Stepwise editing of a nanobody against Kocuria NrdH-redoxin

The target was NrdH-redoxin from Kocuria.

Target sequence: MSTLPAGPAVTLLTRPGCHLCEAARAAVARVTGDLGLGWTELDVDQDPELARRHAEEIPVVLVDGVPRDFWQIDERRLTRLLRERLAG

Starting nanobody, numbered sequentially rather than by an antibody scheme: EVQLVESGGGLVQPGRSLTLSCAASGFTFSLSPMGWYRQAPGKQRELVAAIRSSRTNYADSVKGRFTISRDNAKNSIYLQMNSLRPEDTALYYCAADSYALKKSYWGQGTQVTVSS

In silico complex, binder last:
């Protein structure tokens, strides 16, 4: 029996050789962990369409598939966005 | 061989300023992301400032005090650190990405110590 994820889907797009990605992972992990949410990481180098669309923005955070922040993730803004989605 | 060499660290009093330099060789990073990180004893390494093309980002704790800049002719980045505080004490690392080589490069670090 599978359990559907509760709340919004949080995805971090990264690529190999990305020094900004470590801080972004930490920021996303902190925010989602505090809210009891999961998140996923996708390597854009393994998806040519994602790579073309986002190459200049990596790392980028998607919430329900929509880009919401990139490079240095603003944890307060992400937290507020996710709380709003959880409430609504 | 790709190398990143940081310089400019030292012991300074609170409220003073330092400028860190990171010179890259063996690869031209004019379009690549570069950044400064720091690690204090017992803490995880954290991003201080990043620069890509003309865009910059800063950690909240350093906004308004630190400025990252890039000199593409010298294949270098800089970190101007003003109004230094004891909590800025750390080993400061330069990092640069090569997406073509799928590798991030890191310098050995330069120590900044802010103390009376």
């Amino acid at each position: 029996m599978s359990t559907l994820p509760a709340g919004p889907a949080v995805t971090l797009l990264t690529r190999p050789g990305c020094h900004l990605c470590e801080a972004a992972r930490a920021a996303v992990a902190r925010v989602t962990g505090d809210l009891g949410l999961g998140w996923t990481e996708l390597d854009v180098d393994q998806d040519p369409e994602l790579a073309r669309r986002h190459a200049e923005e990596i790392p980028v955070v998607l919430v329900d598939g929509v880009p919401r922040d990139f490079w240095q993730i603003d944890e307060r803004r992400l937290t507020r966005l996710l709380r709003e989605r959880l409430a609504g | 061989e790709v190398q990143l060499v940081e310089s400019g660290g030292g012991l300074v009093q609170p409220g003073r300023s330092l400028t860190l330099s990171c010179a890259a060789s063996g690869f031209t990073f004019s379009l690549s992301p570069m950044g400064w990180y720091r690690q204090a004893p017992g803490k995880q390494r954290e991003l201080v400032a990043a620069i890509r093309s003309s865009r910059t980002n800063y950690a909240d704790s350093v906004k308004g005090r630190f400025t990252i800049s890039r000199d593409n002719a010298k294949n270098s980045i800089y970190l101007q650190m003003n109004s230094l505080r004891p909590e800025d004490t750390a080993l400061y690392y330069c990092a640069a990405d090569s997406y073509a080589l799928k590798k991030s490069y890191w310098g050995q670090g330069t120590q900044v110590t802010v103390s009376s």

All structures and binding outcomes described here were predicted by a computational model, and none was measured.

Round 1 changed Asn57 to Gly in the binder's CDR2. The starting design could not be placed reliably on the target, so Asn57 had no assignable contacts. The variant came out ahead in the prediction and became the running best. Gly57 made only glancing contact with target Trp71, and removing the side chain may have let the loop settle beside that bulky ring.

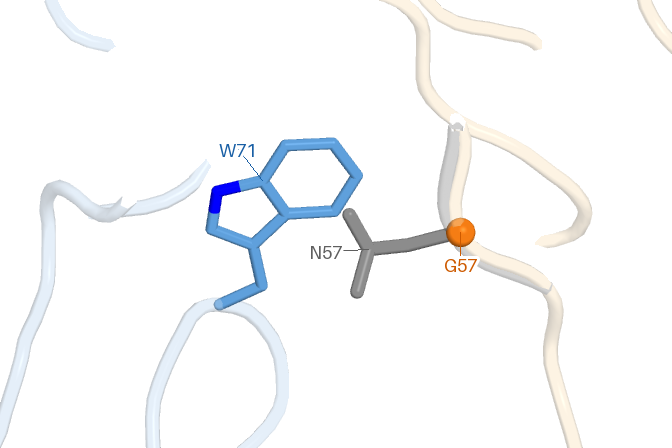
Asn57 to Gly near target Trp71, with the old binder laid onto the new pose (old side chain gray, new residue orange, target residues blue). Here and below, any dashes link polar atoms that lie close in one sampled model; the text goes by what most predictions agree on, which may be fewer bonds.

Round 2 combined Ser53 to Thr in CDR2 with Tyr99 to Thr in CDR3. Ser53 had hydrogen-bonded to target Glu56, and Tyr99 had rested against target Arg15, Gly17 and Cys18. The pair ranked about level with the running best and was not kept. The threonines only grazed Glu56 and Arg15, respectively, while binder Ser104 gained a hydrogen bond to the Cys18 backbone, which may have offset the losses.

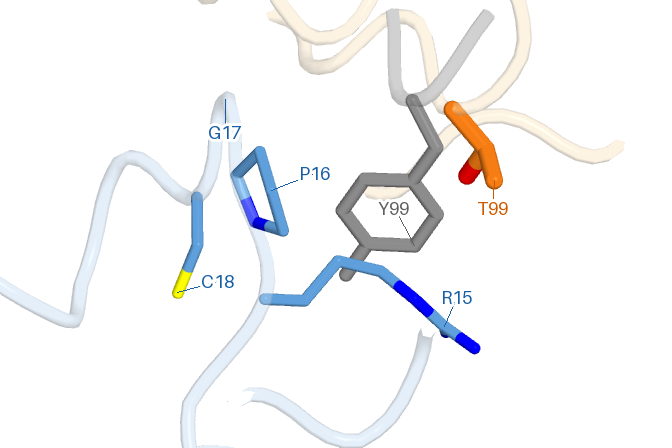
Tyr99 to Thr, with target Arg15, Pro16, Gly17 and Cys18.

Round 3 changed Arg52 to Gly in CDR2. The arginine had lain against target Glu56 and Trp71 and hydrogen-bonded to the backbone of target Ile58. The variant was far superior by the score and was carried forward. Gly52 hardly reached Glu56 and Trp71, but the backbone of binder Pro33 gained a hydrogen bond to target His19, and binder Arg55 formed a salt bridge with target Glu57. Despite its own contacts, the long side chain had probably kept the surrounding loops from a better fit.

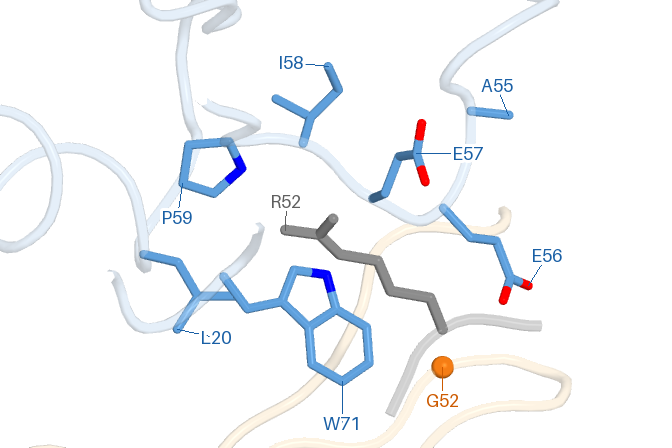
Arg52 to Gly, with target residues including Glu56, Glu57, Ile58 and Trp71.

In round 4 the edit was Ala50 to Val, at a CDR2 position in contact with target Trp71. It was expected to enhance affinity and joined the running best. Val50 met the same tryptophan, and its two extra methyl groups plausibly covered the aromatic surface more fully.

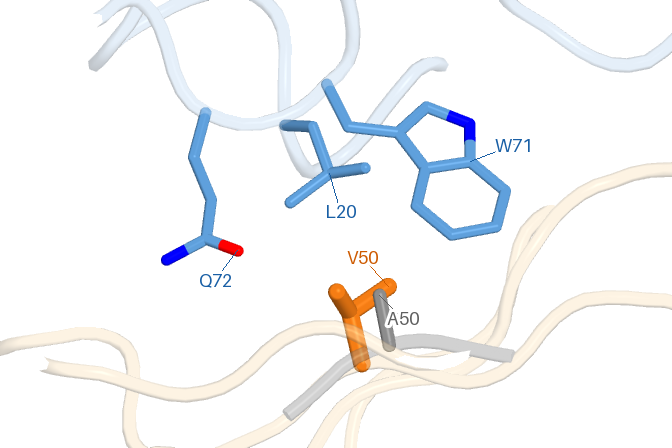
Ala50 to Val, with target Leu20, Trp71 and Gln72.

Round 5 changed Lys102 to Tyr in CDR3, where the lysine had leaned on target Pro16 and formed a salt bridge with target Asp45. The prediction was essentially unchanged, and Lys102 stayed. Tyrosine kept the proline contact but lost the salt bridge, while binder Leu31 gained contact with target Ala55. Either the charge pair contributed little or the new packing made up for it.

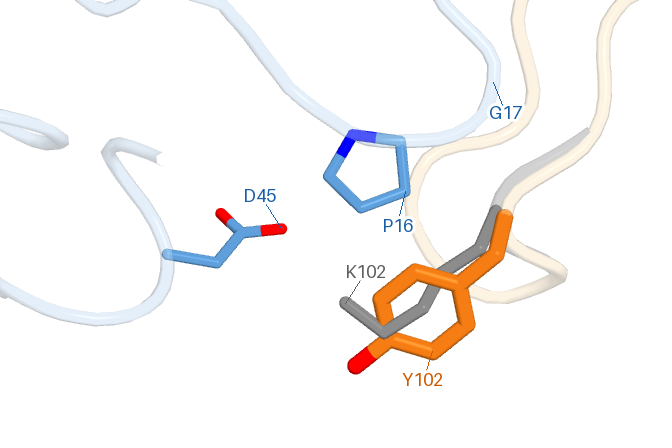
Lys102 to Tyr, with target Pro16, Gly17 and Asp45.

Round 6 tested Ser104 to Asn in CDR3. The serine had sat against target His19 and hydrogen-bonded to the target backbone at Gly17 and His19. The variant ranked about the same as the running best and was set aside. Asn104 still met His19 but made neither hydrogen bond, and binder Tyr99 picked up contact with target Cys18. A fairly small polar residue could apparently be accommodated even without those bonds.

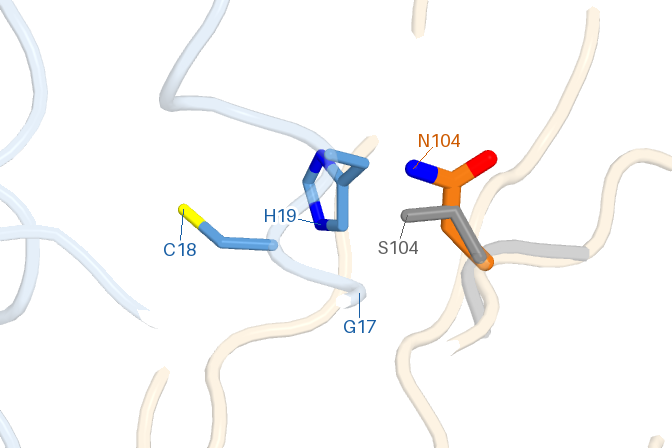
Ser104 to Asn, with target Gly17, Cys18 and His19.

Round 7 changed Asp97 to Leu in CDR3. The aspartate had fitted against target Gly17, Cys18 and His19, with a hydrogen bond to the His19 backbone. This variant came out far behind in the prediction and was dropped. It had no dependable binding pose, so new contacts could not be read. Leucine's side chain cannot accept a hydrogen bond and would probably have buried a polar stretch of target backbone without a partner.

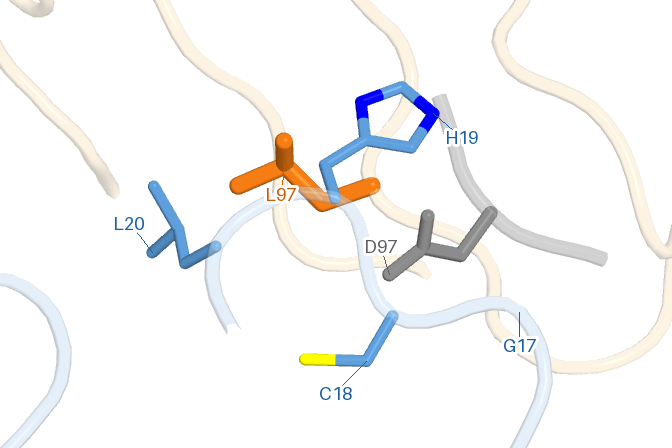
Asp97 to Leu, with target Gly17, Cys18, His19 and Leu20.

In round 8 the edit was Ala59 to Ser, at a CDR2 position that only brushed target Gln72. The two designs were comparable by the score, and alanine was retained. Serine touched Gln72 just as lightly, suggesting that its hydroxyl found no useful partner there.

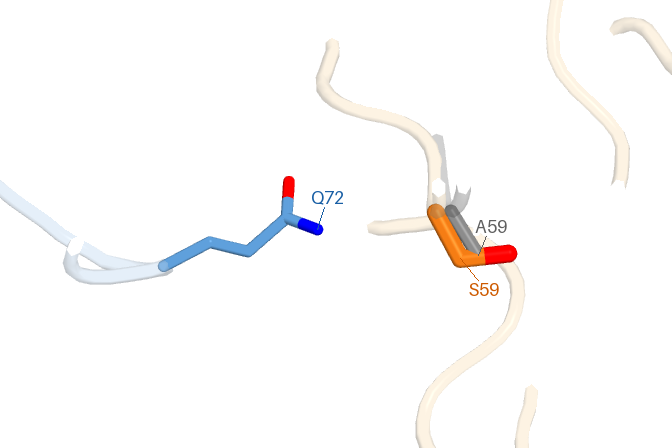
Ala59 to Ser, with target Gln72.

Round 9 changed Lys102 to Arg, replacing the binder lysine that touched target Pro16 and paired with target Asp45. Predicted affinity stayed about the same, and the edit was not adopted. Arginine reproduced both interactions, so its larger charged group seemed to add nothing that lysine had not supplied.

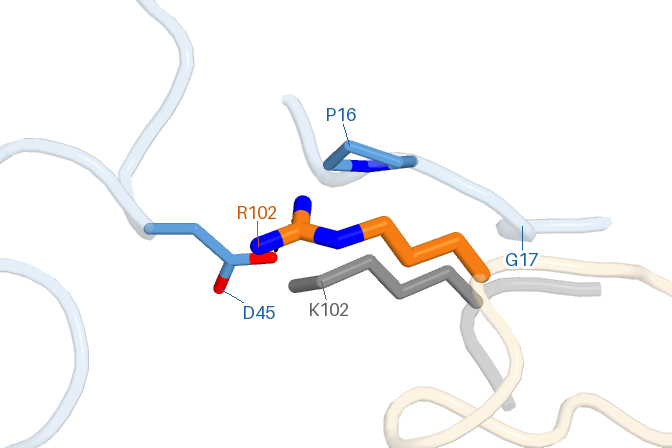
Lys102 to Arg, with target Pro16, Gly17 and Asp45.

Round 10 paired Phe29 to Ser in CDR1 with Tyr99 to Arg in CDR3. Phe29 had no persistent contact with the target, while Tyr99 lay against target Arg15. The variant ranked better, and both edits entered the running best. Ser29 likewise made no lasting contact, Arg99 lay against Arg15 despite their shared positive charge, and binder Pro33 lost its contact with target Leu20. These contacts did not explain the gain, and neither edit could be credited alone.

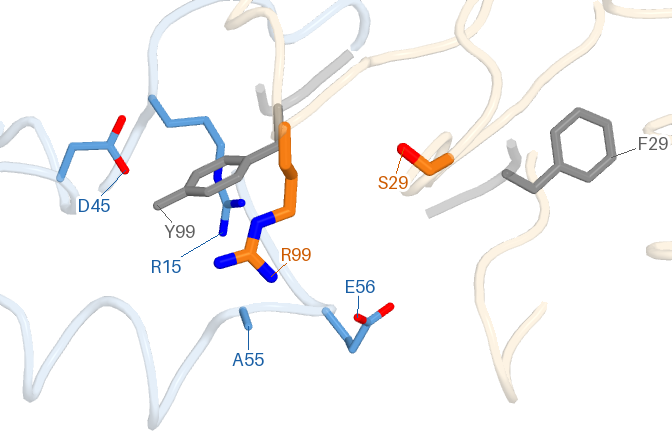
Tyr99 to Arg and Phe29 to Ser, with target Arg15, Asp45, Ala55 and Glu56.

Round 11 changed Ser32 to Asp in CDR1, where the serine had been in marginal contact with target Glu56. The variant came out neither ahead nor behind and was not kept. Asp32 skimmed target Arg15 without forming a salt bridge, so the position was probably too peripheral for the charge to matter.

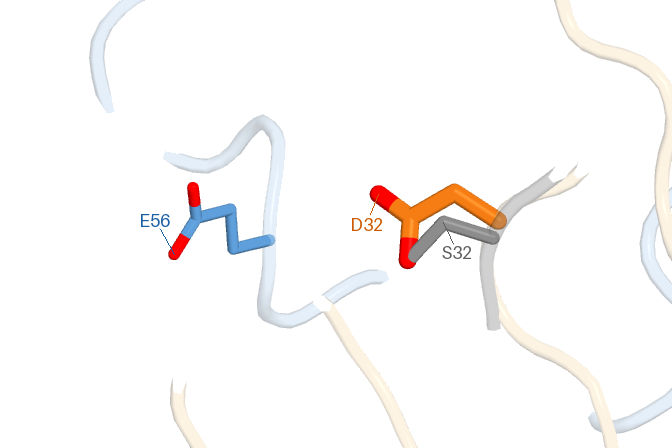
Ser32 to Asp, with target Glu56.

Round 12 combined Ser53 to Asn with Asp97 to Leu. Binder Ser53 had hydrogen-bonded to target Glu56, and binder Asp97 had lain along target Gly17 to His19, bonding to the His19 backbone. The pair was far inferior by the score and was discarded. No reliable pose emerged. Because Leu97 alone had done the same in round 7, it was the likely cause, and the effect of Asn53 remained unknown.

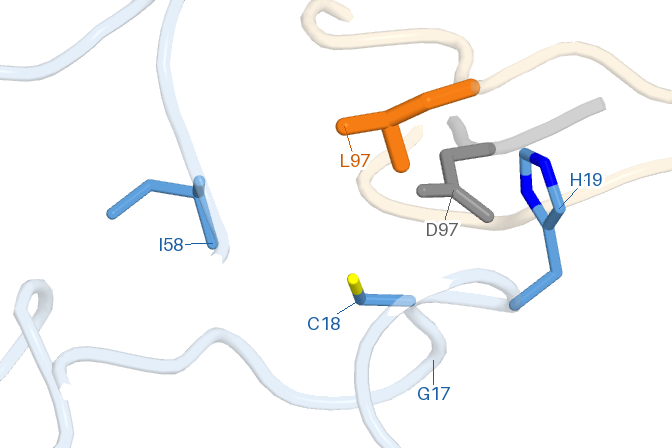
Asp97 to Leu, with target Gly17, Cys18, His19 and Ile58.

Round 13 tested Ser104 to Leu. In the running best, this serine touched target His19 and hydrogen-bonded to the target backbone at Gly17, Cys18 and His19. The edit was expected to reduce affinity greatly and was rejected. Leu104 pressed against Gly17 and His19 without hydrogen bonds, and binder Trp106 lost contact with His19, although the backbone of binder Ser53 gained a bond to target Glu56. Since asparagine had given up the position's hydrogen bonds at no evident cost, leucine's nonpolar bulk and the lost Trp106 contact were likelier explanations.

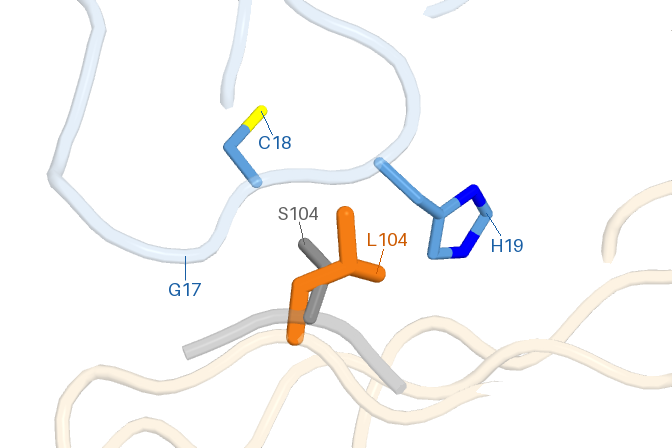
Ser104 to Leu, with target Gly17, Cys18 and His19.

Round 14 changed Ser104 to Arg, replacing the same serine and its bonds to target Gly17, Cys18 and His19. The variant ranked far worse, and serine stayed. Arg104 contacted Gly17 and His19, but binder Trp106 again parted from His19, and binder Asp97 from Gly17. A new salt bridge between binder Arg99 and target Glu56 did not compensate. Similar results with a charged and a nonpolar side chain pointed to a shortage of room.

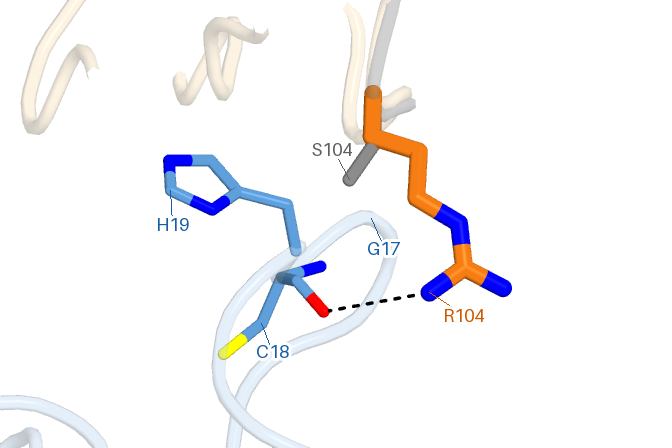
Ser104 to Arg, with target Gly17, Cys18 and His19.

In round 15 the edit was Asp97 to Asn, at the binder residue that lay along target Gly17 to His19 and bonded to the His19 backbone. It came out behind in the prediction and was not retained. Asn97 kept that bond and the contacts with Cys18 and His19, but not Gly17. Binder Ser104 lost its hydrogen bonds to this loop, while the backbone of binder Ser53 gained one to target Glu56. The carboxylate seemed to organize the local bonding in a way that a neutral amide of similar shape could only partly match.

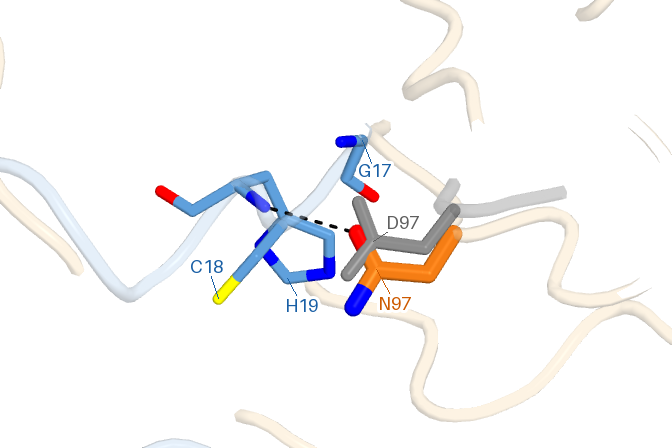
Asp97 to Asn, with target Gly17, Cys18 and His19.

Round 16 combined Gly57 to Asn, a return to the starting residue, with Ser104 to Ala. Gly57 had lightly touched target Trp71 and Gln72, and Ser104 had bonded to the target backbone from Gly17 to His19. The variant was inferior by the score, and neither edit was kept. Asn57 rested on Trp71, and Ala104 met Gly17 and His19 without hydrogen bonds. The backbone of binder Tyr58 lost its bond to Gln72, and binder Asp97 lost contact with Gly17. Crowding in CDR2, the missing hydroxyl or both could have been responsible.

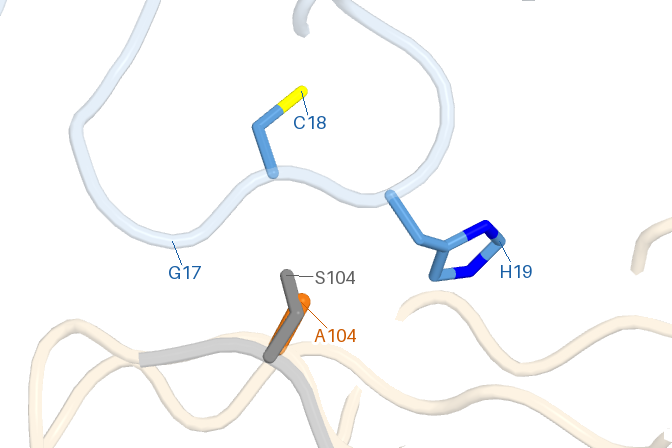
Ser104 to Ala, with target Gly17, Cys18 and His19.

Round 17 changed Ala95 to Lys in CDR3, where the alanine's methyl group had abutted target His19. The variant ranked far worse and was dropped. It could not be placed on the target with confidence, probably because a long, charged side chain did not fit the space beside the histidine.

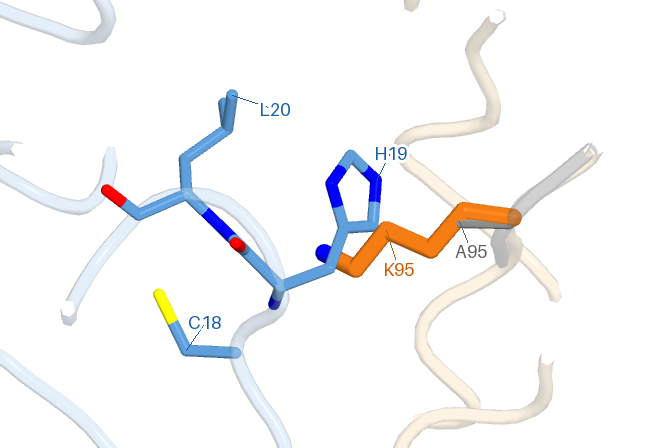
Ala95 to Lys, with the variant laid onto the earlier design's pose beside target Cys18, His19 and Leu20.

Round 18 tested Arg55 to Lys in CDR2. The arginine had formed a salt bridge with target Glu57 and lain across target Phe70 and Trp71. The edit was expected to leave affinity about the same, and Arg55 remained. Lysine preserved all these interactions, suggesting that either long, positively charged side chain could serve.

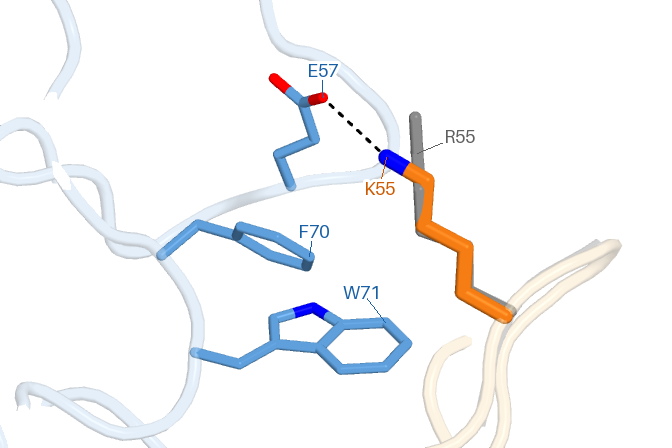
Arg55 to Lys, with target Glu57, Phe70 and Trp71.

The best design overall was that of round 10, which ranked far better than the start and had a confidently predicted interface. It carried Phe29 to Ser, Ala50 to Val, Arg52 to Gly, Asn57 to Gly and Tyr99 to Arg.

Final sequence: EVQLVESGGGLVQPGRSLTLSCAASGFTSSLSPMGWYRQAPGKQRELVAVIGSSRTGYADSVKGRFTISRDNAKNSIYLQMNSLRPEDTALYYCAADSRALKKSYWGQGTQVTVSS

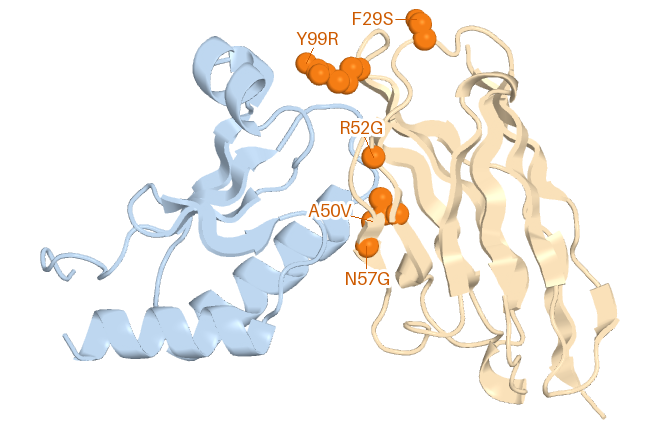
The final complex, with the target pale blue, the binder pale orange and the side chains that differ from the start as orange spheres.

Taken together, the predictions favored a binder fitted closely around the target's Gly17 to His19 loop. Binder Pro33, Ala95, Asp97 and Ser104 surrounded target His19, along with the untested framework residues Tyr37 and Trp106. The preferred side chains were a small one at position 95, aspartate at 97 and a compact polar one, serine or asparagine, at 104. The substitutions to avoid were lysine at 95, leucine or arginine at 104, and leucine or, less severely, asparagine at 97.

Around target Trp71, the predictions favored a modest hydrophobic residue, valine, at binder position 50 and glycine over the larger starting residues at 52 and 57. Arginine or lysine at 55 paired with target Glu57, while binder Ser53 and the Tyr58 backbone hydrogen-bonded to target Glu56 and Gln72, respectively. Binder positions 32, 59 and 102 tolerated the edits tried, and Ser29 and Arg99 were supported only as a pair.